Side-chain swaps in an antibody Fv against a YokU family protein

The target was a YokU family protein from Bacillaceae, possibly just one domain of it.

Target sequence: MQCKWCNSVNAFDSLEPAYWELPDGTRAVEMKDVPSIKCPDCDMVYIEEDMIEKIETHLMLINTKNLGATFTFKEFMDQPTLLKKNYFALNENS

Starting Fv: VH: EVQLVESGGGLVQPGGSLRLSCAASGYTFTKYVMNWVRQAPGKGLEWVGWIIPSSGKATYAADFKRRFTFSLDTSKSTAYLQMNSLRAEDTAVYYCAKFHGLELNPYYYMDVWGQGTLVTVSS VL: DIQMTQSPSSLSASVGDRVTITCSASQDIGKSLNWYQQKPGKAPKVLIYFADRLQSGVPSRFSGSGSGTDFTLTISSLQPEDFATYYCQQDDKLPLTFGQGTKVEIK

Modelled complex:
Amino acid sequence: MQCKWCNSVNAFDSLEPAYWELPDGTRAVEMKDVPSIKCPDCDMVYIEEDMIEKIETHLMLINTKNLGATFTFKEFMDQPTLLKKNYFALNENS
Amino acid sequence: EVQLVESGGGLVQPGGSLRLSCAASGYTFTKYVMNWVRQAPGKGLEWVGWIIPSSGKATYAADFKRRFTFSLDTSKSTAYLQMNSLRAEDTAVYYCAKFHGLELNPYYYMDVWGQGTLVTVSS
Amino acid sequence: DIQMTQSPSSLSASVGDRVTITCSASQDIGKSLNWYQQKPGKAPKVLIYFADRLQSGVPSRFSGSGSGTDFTLTISSLQPEDFATYYCQQDDKLPLTFGQGTKVEIK
């Protein structure tokens, strides 16, 4: 596939660790096995923007207190999403 | 404390050469992309290119790739910019700037900049 | 290359004013846009990344918005220390490119 940075056609799908700041600014987490693109020609690794938005949207929809400092993308996506009702209940537990 | 310190700027004749240094401290040098950015007097910022310290691979903006060469000394945590065939329009303050974050992160911005070093190309 | 165009090129404002600076990209860059502040004689300093994320340590009076081709930096209540030049910069594709800058002067 084509690398966004150098336009090489040799970029490929990869699973990579990434660091993510939580939306509340309180801490950073390490997310393992994030779907990413790796380019062997420029050595850059990156996450596509639609995946970044997917991860950030999911961060807003889950209870981040259930996550440790390090977890996999699968564990992250398997977290139950908050309904509007559950969101208000979360505030009572802080 | 993360710091970048440029040096090696000065006055040089057209057609001359100059090597700039960027000494890095306070972080793991080989884990972050190093950028070079310049600013002509009274003008805006211009990306010159970057170098990936772990591999030594460099990428240049098109206007520079024949005259400018990036290199590293990882034992000194130092990046270099070799400028050849200098022209009056290369007169600028030259900055080094590191990308934020280790290896893969979702955001690509230059979070730490050096103070800059002035290169003046004049007869 | 992706051209970044800022507006206005300069402005004068009073302490306490709301200041708005715009940046337009020559093609869709999603949210791959950063904002830098540069004071006279100093290196640039990042304020906003990914269009609307505030860098740690930057005052909350700074905010960013936009996606695609049109972006905005807002200072909700201008302070004396905000007199500077502001640059947008795209990181969607190489080469990395900056807007021409917007100089903010105090009346």

The site combined a helical face (E49, I52, E53, E56), strands (A18 to W20, D43 to Y46) and loops carrying K4, W5, P17, P40 to C42 and I47. Antibody residues are marked HC for heavy chain or LC for light chain and numbered sequentially along each; unmarked residues are the target's. All structures and binding outcomes here were computed, and none was measured. Each variant was compared with the best design so far, called the reference.

The first variant changed P to A at HC position 106 and Y to R at HC position 108. The proline had rested against W20 and I52, while the tyrosine touched W5 and Y46 and hydrogen-bonded to the V45 backbone. Predicted affinity fell, and no reliable pose emerged. Losing nonpolar contact at either position could have been responsible.

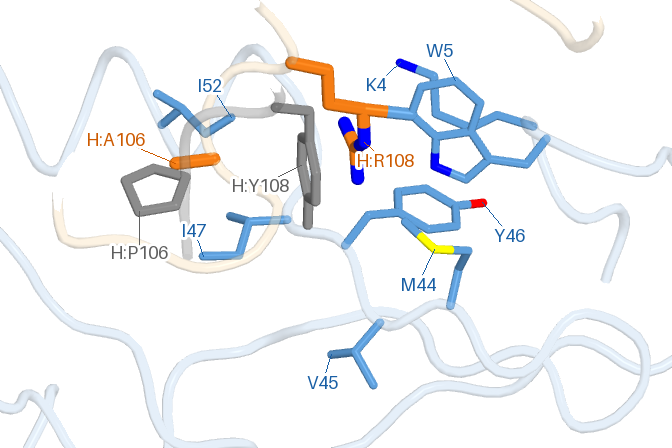
HC P106A and Y108R near target W5, V45, Y46 and I52, with old side chains gray, new ones orange and target residues blue. Throughout, dashed lines are the polar contacts of just the one model drawn; the text counts only contacts that most of the models share.

Next came S to F at HC position 55 with Y to W at HC position 107. The old residues had hydrogen-bonded to D43 and E56, respectively. The modelled interaction got weaker, with the Fv's placement uncertain. Both swaps traded a hydroxyl for bulk beside an acid, a plausible cost that could not be assigned to either alone.

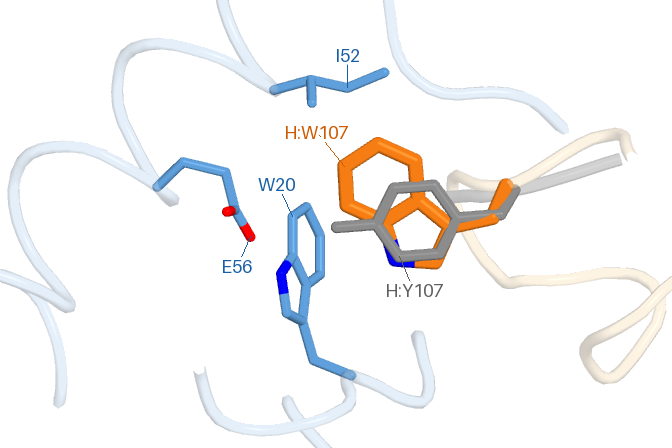
HC Y107W with target W20, I52 and E56.

L to Y at HC position 104 replaced a leucine that lay against A18. Predicted affinity was about the same. The tyrosine reached E16, P17 and V45 instead, apparently exchanging one patch of contact for an equivalent one.

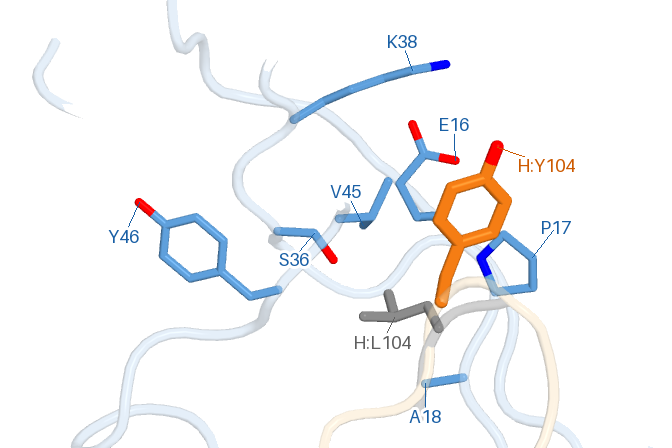
HC L104Y with target E16, P17, A18 and V45.

Another variant paired P to M at HC position 106, over W20 and I52, with K to E at LC position 93, which only grazed K4. The modelled interaction hardly changed. Methionine kept the proline's partners and added I55, so another nonpolar side chain seemed acceptable there. The glutamate remained peripheral.

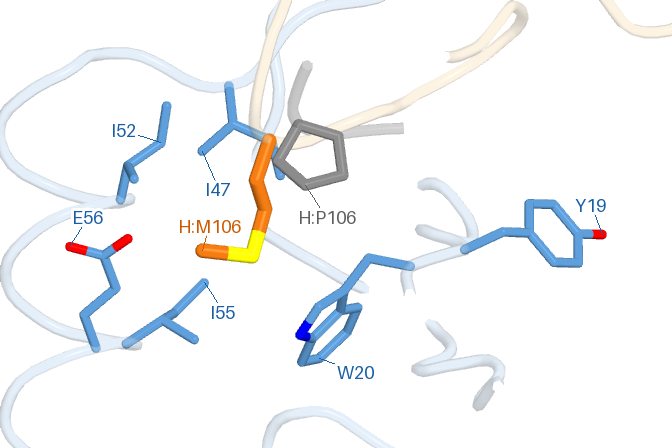
HC P106M with target W20, I52 and I55.

I to G at LC position 29 removed a side chain from a residue in only marginal contact with E49. Predicted affinity held steady. Glycine was equally marginal, suggesting the isoleucine had offered the target little.

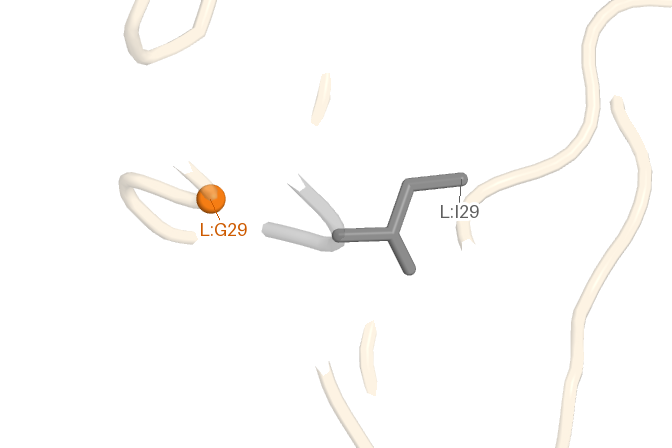
LC I29G, with no target residue close enough to draw.

F to Y at LC position 50, whose ring lay against E49 and I52, was combined with K to E at LC position 93, on the fringe near K4. This left predicted affinity roughly level. Tyrosine touched I52 and E53 and hydrogen-bonded to E53, while the glutamate skimmed K4 and W5. The new bond may only have repaid the cost of taking its partners out of water.

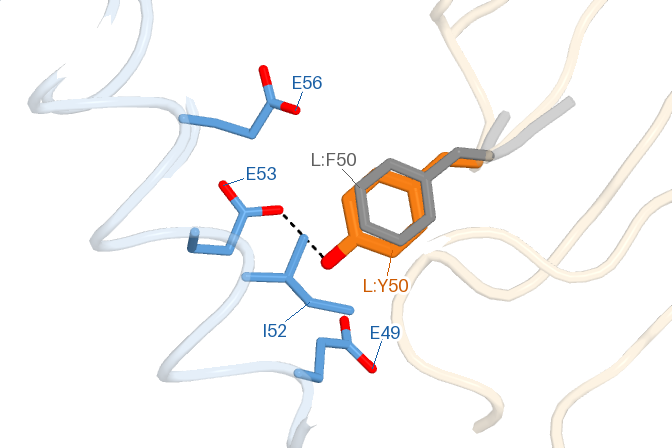
LC F50Y with target E49, I52, E53 and E56.

The same phenylalanine, against E49 and I52, was then swapped alone: F to R at LC position 50. Predicted affinity rose. Arginine formed a salt bridge with E49 while keeping contact with I52, so it probably suited a helix that presented acids beside a hydrophobic residue. This variant became the reference.

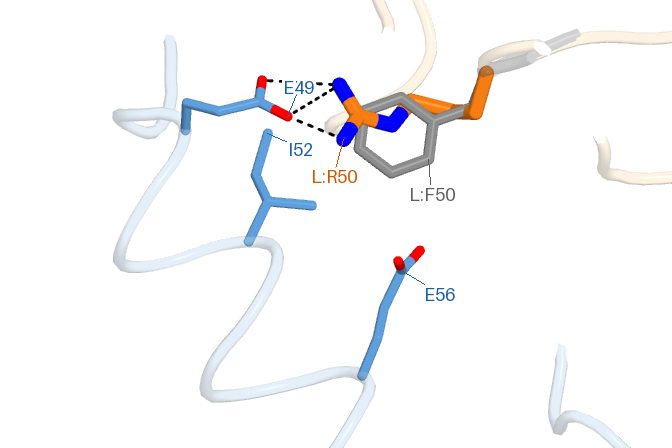
LC F50R with target E49, I52 and E56.

Y to F at HC position 107 came with L to I at LC position 94. In this reference, the tyrosine touched W20 and hydrogen-bonded to W20 and E56, and the leucine contacted W5. The modelled interaction was essentially unchanged. Phenylalanine lay against W20 and I52, and isoleucine stayed on W5. The tyrosine's hydrogen bonds thus looked dispensable, perhaps offset by nonpolar contact.

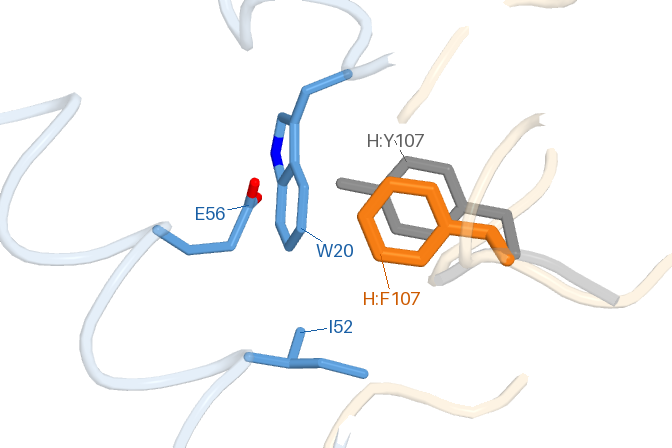
HC Y107F with target W20, I52 and E56.

R to K at LC position 50 altered the residue that paired with E49 and touched I52. Predicted affinity stayed about where it was. Lysine kept the salt bridge without the I52 contact, suggesting that charge accounted for most of arginine's advantage in this setting.

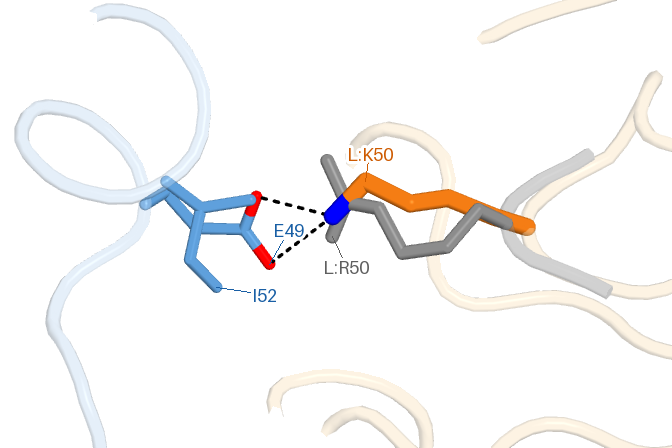
LC R50K with target E49 and I52.

One variant combined F to I at HC position 99, L to D at HC position 102 and R to Y at LC position 50. The phenylalanine had no consistent target contact, the leucine touched Y19, and the arginine engaged E49 and I52. Predicted affinity was far lower, and no dependable pose was found. Tyrosine at LC 50 had been tolerated earlier, so the lost salt bridge seemed an incomplete explanation. A new charge beside Y19 or an altered HC loop could have contributed.

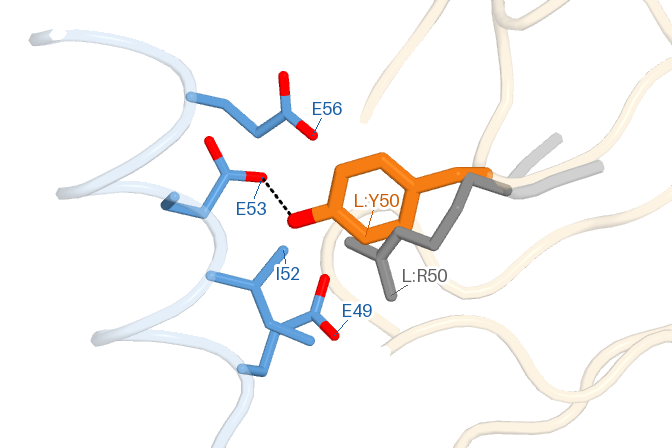
LC R50Y with target E49, I52, E53 and E56.

Y to P at HC position 107 was tried with D to E at LC position 92. The tyrosine had bonded to W20 and E56, whereas the aspartate just brushed K4. The modelled interaction got much weaker, leaving no trustworthy structure. Proline removes the aromatic ring and constrains the backbone, making it the likelier suspect, though it was not tested alone.

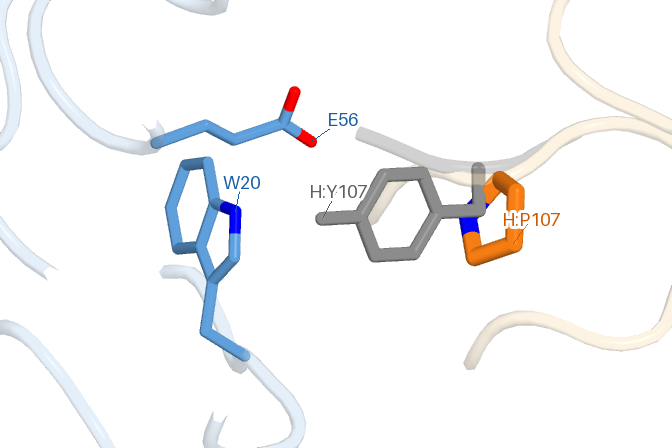
HC Y107P with target W20 and E56.

K to R at LC position 93 involved a lysine at the edge of K4 and W5. No real change in predicted affinity followed. Arginine stayed just as remote, and elsewhere HC V33 lost contact with M44. As with glutamate, this position seemed to matter little.

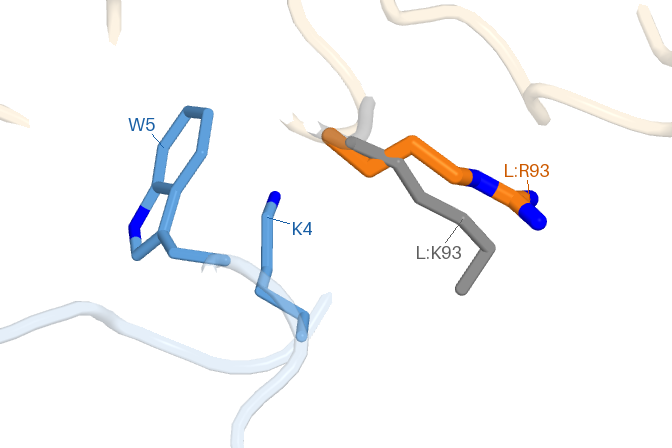
LC K93R with target K4 and W5.

I to N at HC position 52 accompanied S to L at LC position 32. The isoleucine had leaned on D43 and M44, and the serine scarcely reached E49. The modelled interaction got stronger. Asparagine hydrogen-bonded to the D43 backbone, and leucine settled against E49. Either satisfying an exposed backbone group or filling space by the helix might have helped, and both swaps entered the reference.

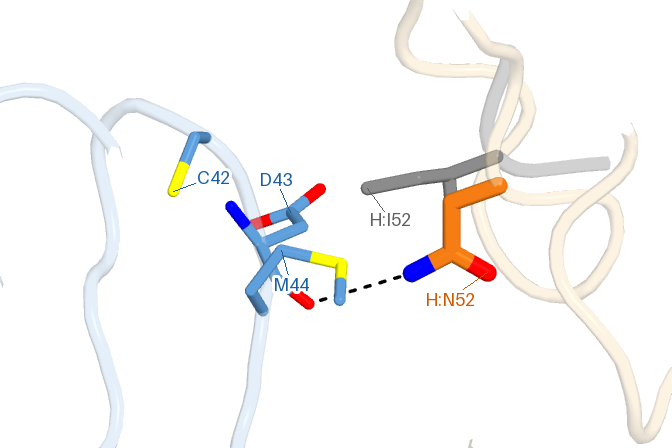
HC I52N with target C42, D43 and M44.

Then came T to G at HC position 59, which had no steady target contact, and L to Y at LC position 96, which lightly touched W5. Predicted affinity dropped sharply, with no convincing pose. The old contacts did not explain this, though glycine might have loosened its strand or tyrosine crowded W5.

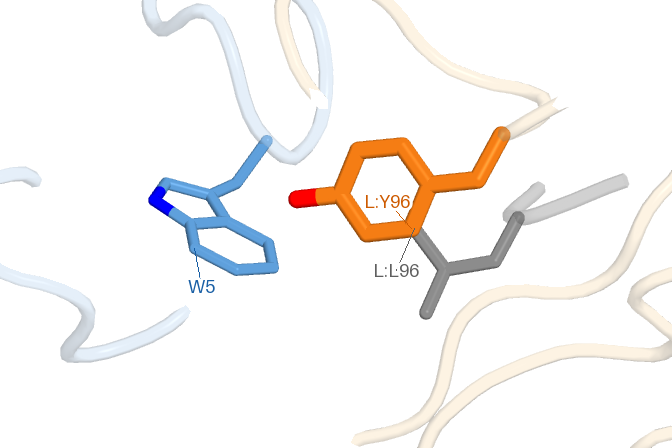
LC L96Y with target W5.

A further variant carried L to I at HC position 104, Y to F at HC position 108 and R to F at LC position 50. The leucine had touched Y19, the tyrosine had contacted W5 and Y46 and bonded to the V45 backbone, and the arginine had paired with E49. Predicted affinity was higher, and all three were carried forward.

HC I104 touched P17 and made a backbone-to-backbone hydrogen bond with Y19. HC F108 kept W5 and Y46 without the V45 bond, and LC F50 covered E49, I52 and E53. Elsewhere, HC Y107 gained contact with I52, and LC K31 gained a backbone hydrogen bond to E49 and a salt bridge with E53. The gain may have come from this broader resettling, so arginine's earlier benefit appeared to depend on its surroundings.

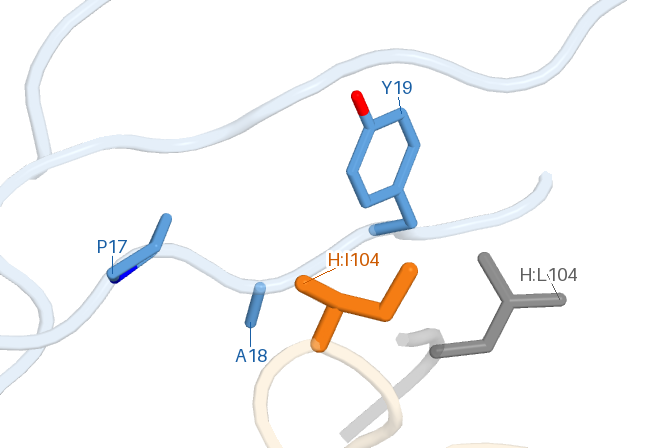
HC L104I with target P17, A18 and Y19, the old binder overlaid on the new pose.

L to S at LC position 32 was paired with D to Y at LC position 91. By then the leucine only skirted K4 and E49, and the aspartate hydrogen-bonded to K4 through its backbone. The result was lower predicted affinity. Serine made similarly faint contacts and tyrosine kept the backbone bond, so the contacts offered no clear cause.

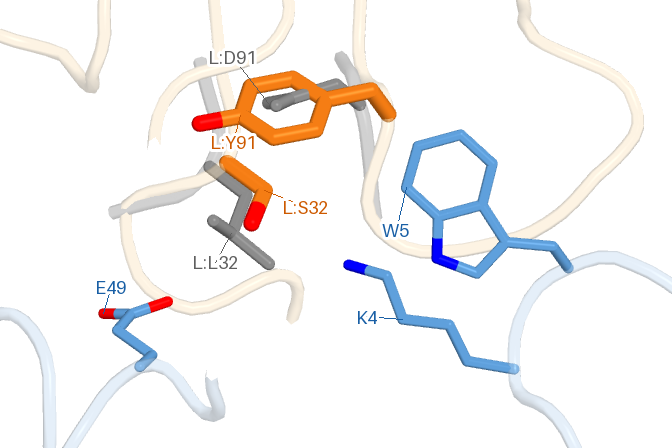
LC D91Y and L32S with target K4, W5 and E49.

Y to H at HC position 107 came with G to K at LC position 30. The tyrosine had touched I52 and E56 and hydrogen-bonded to W20 and E56, while the glycine hardly met E49. The modelled interaction strengthened, and both swaps were kept. Histidine retained the E56 bond and lysine lay against E49. LC R53 gained a salt bridge with E53, although LC K31 lost its backbone bond to E49. Extra positive charge near the acidic helix may have helped, but neither swap was isolated.

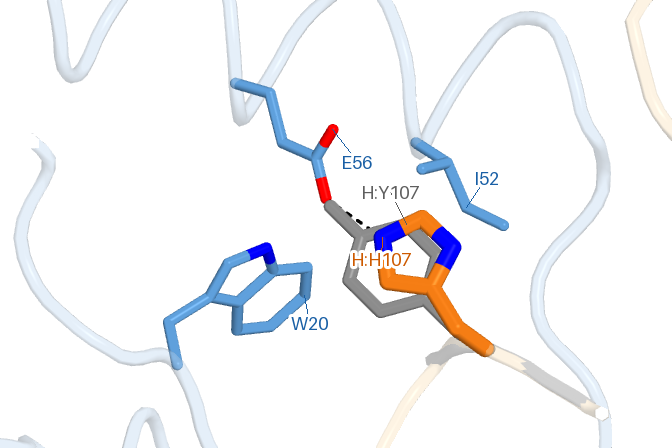
HC Y107H with target W20, I52 and E56.

That variant was the best overall, with a confidently modelled interface and far higher predicted affinity than the start. It carried HC N52, I104, H107 and F108 plus LC K30 and L32, with LC 50 back at its original phenylalanine.

Final Fv: VH: EVQLVESGGGLVQPGGSLRLSCAASGYTFTKYVMNWVRQAPGKGLEWVGWINPSSGKATYAADFKRRFTFSLDTSKSTAYLQMNSLRAEDTAVYYCAKFHGLEINPHFYMDVWGQGTLVTVSS VL: DIQMTQSPSSLSASVGDRVTITCSASQDIKKLLNWYQQKPGKAPKVLIYFADRLQSGVPSRFSGSGSGTDFTLTISSLQPEDFATYYCQQDDKLPLTFGQGTKVEIK

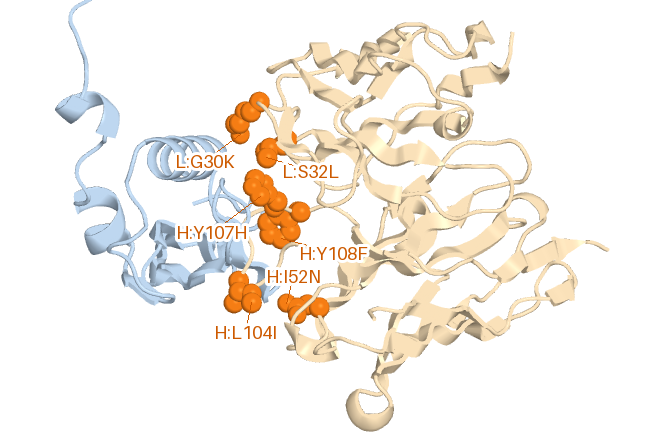
The whole final complex, with the target pale blue, the binder pale orange and side chains differing from the start as orange spheres.

For this target, the predictions favored basic and hydrogen-bonding residues around the acidic helix: LC K30 by E49, LC K31 and R53 paired with E53, and LC R53 and HC H107 at E56. LC 50 could use either a positive charge or an aromatic ring, depending on context. They also favored nonpolar cover, with HC 106 on W20 and I52, HC F108 on W5 and Y46, HC W50 and LC L94 on W5, and HC V33 and W50 on M44. Polar HC N52, S55 and K57 engaged D43, while HC I104 and LC D91 used their backbones to bond with Y19 and K4.

Changes at LC 29 and 93 brought no predicted gain. The swaps to be wary of were charges at HC 102 or 108, alanine at HC 106, proline or tryptophan at HC 107, glycine at HC 59, and aromatic bulk at HC 55, LC 91 or LC 96. Each lowered predicted affinity only in combination with other swaps, so individual blame remained uncertain.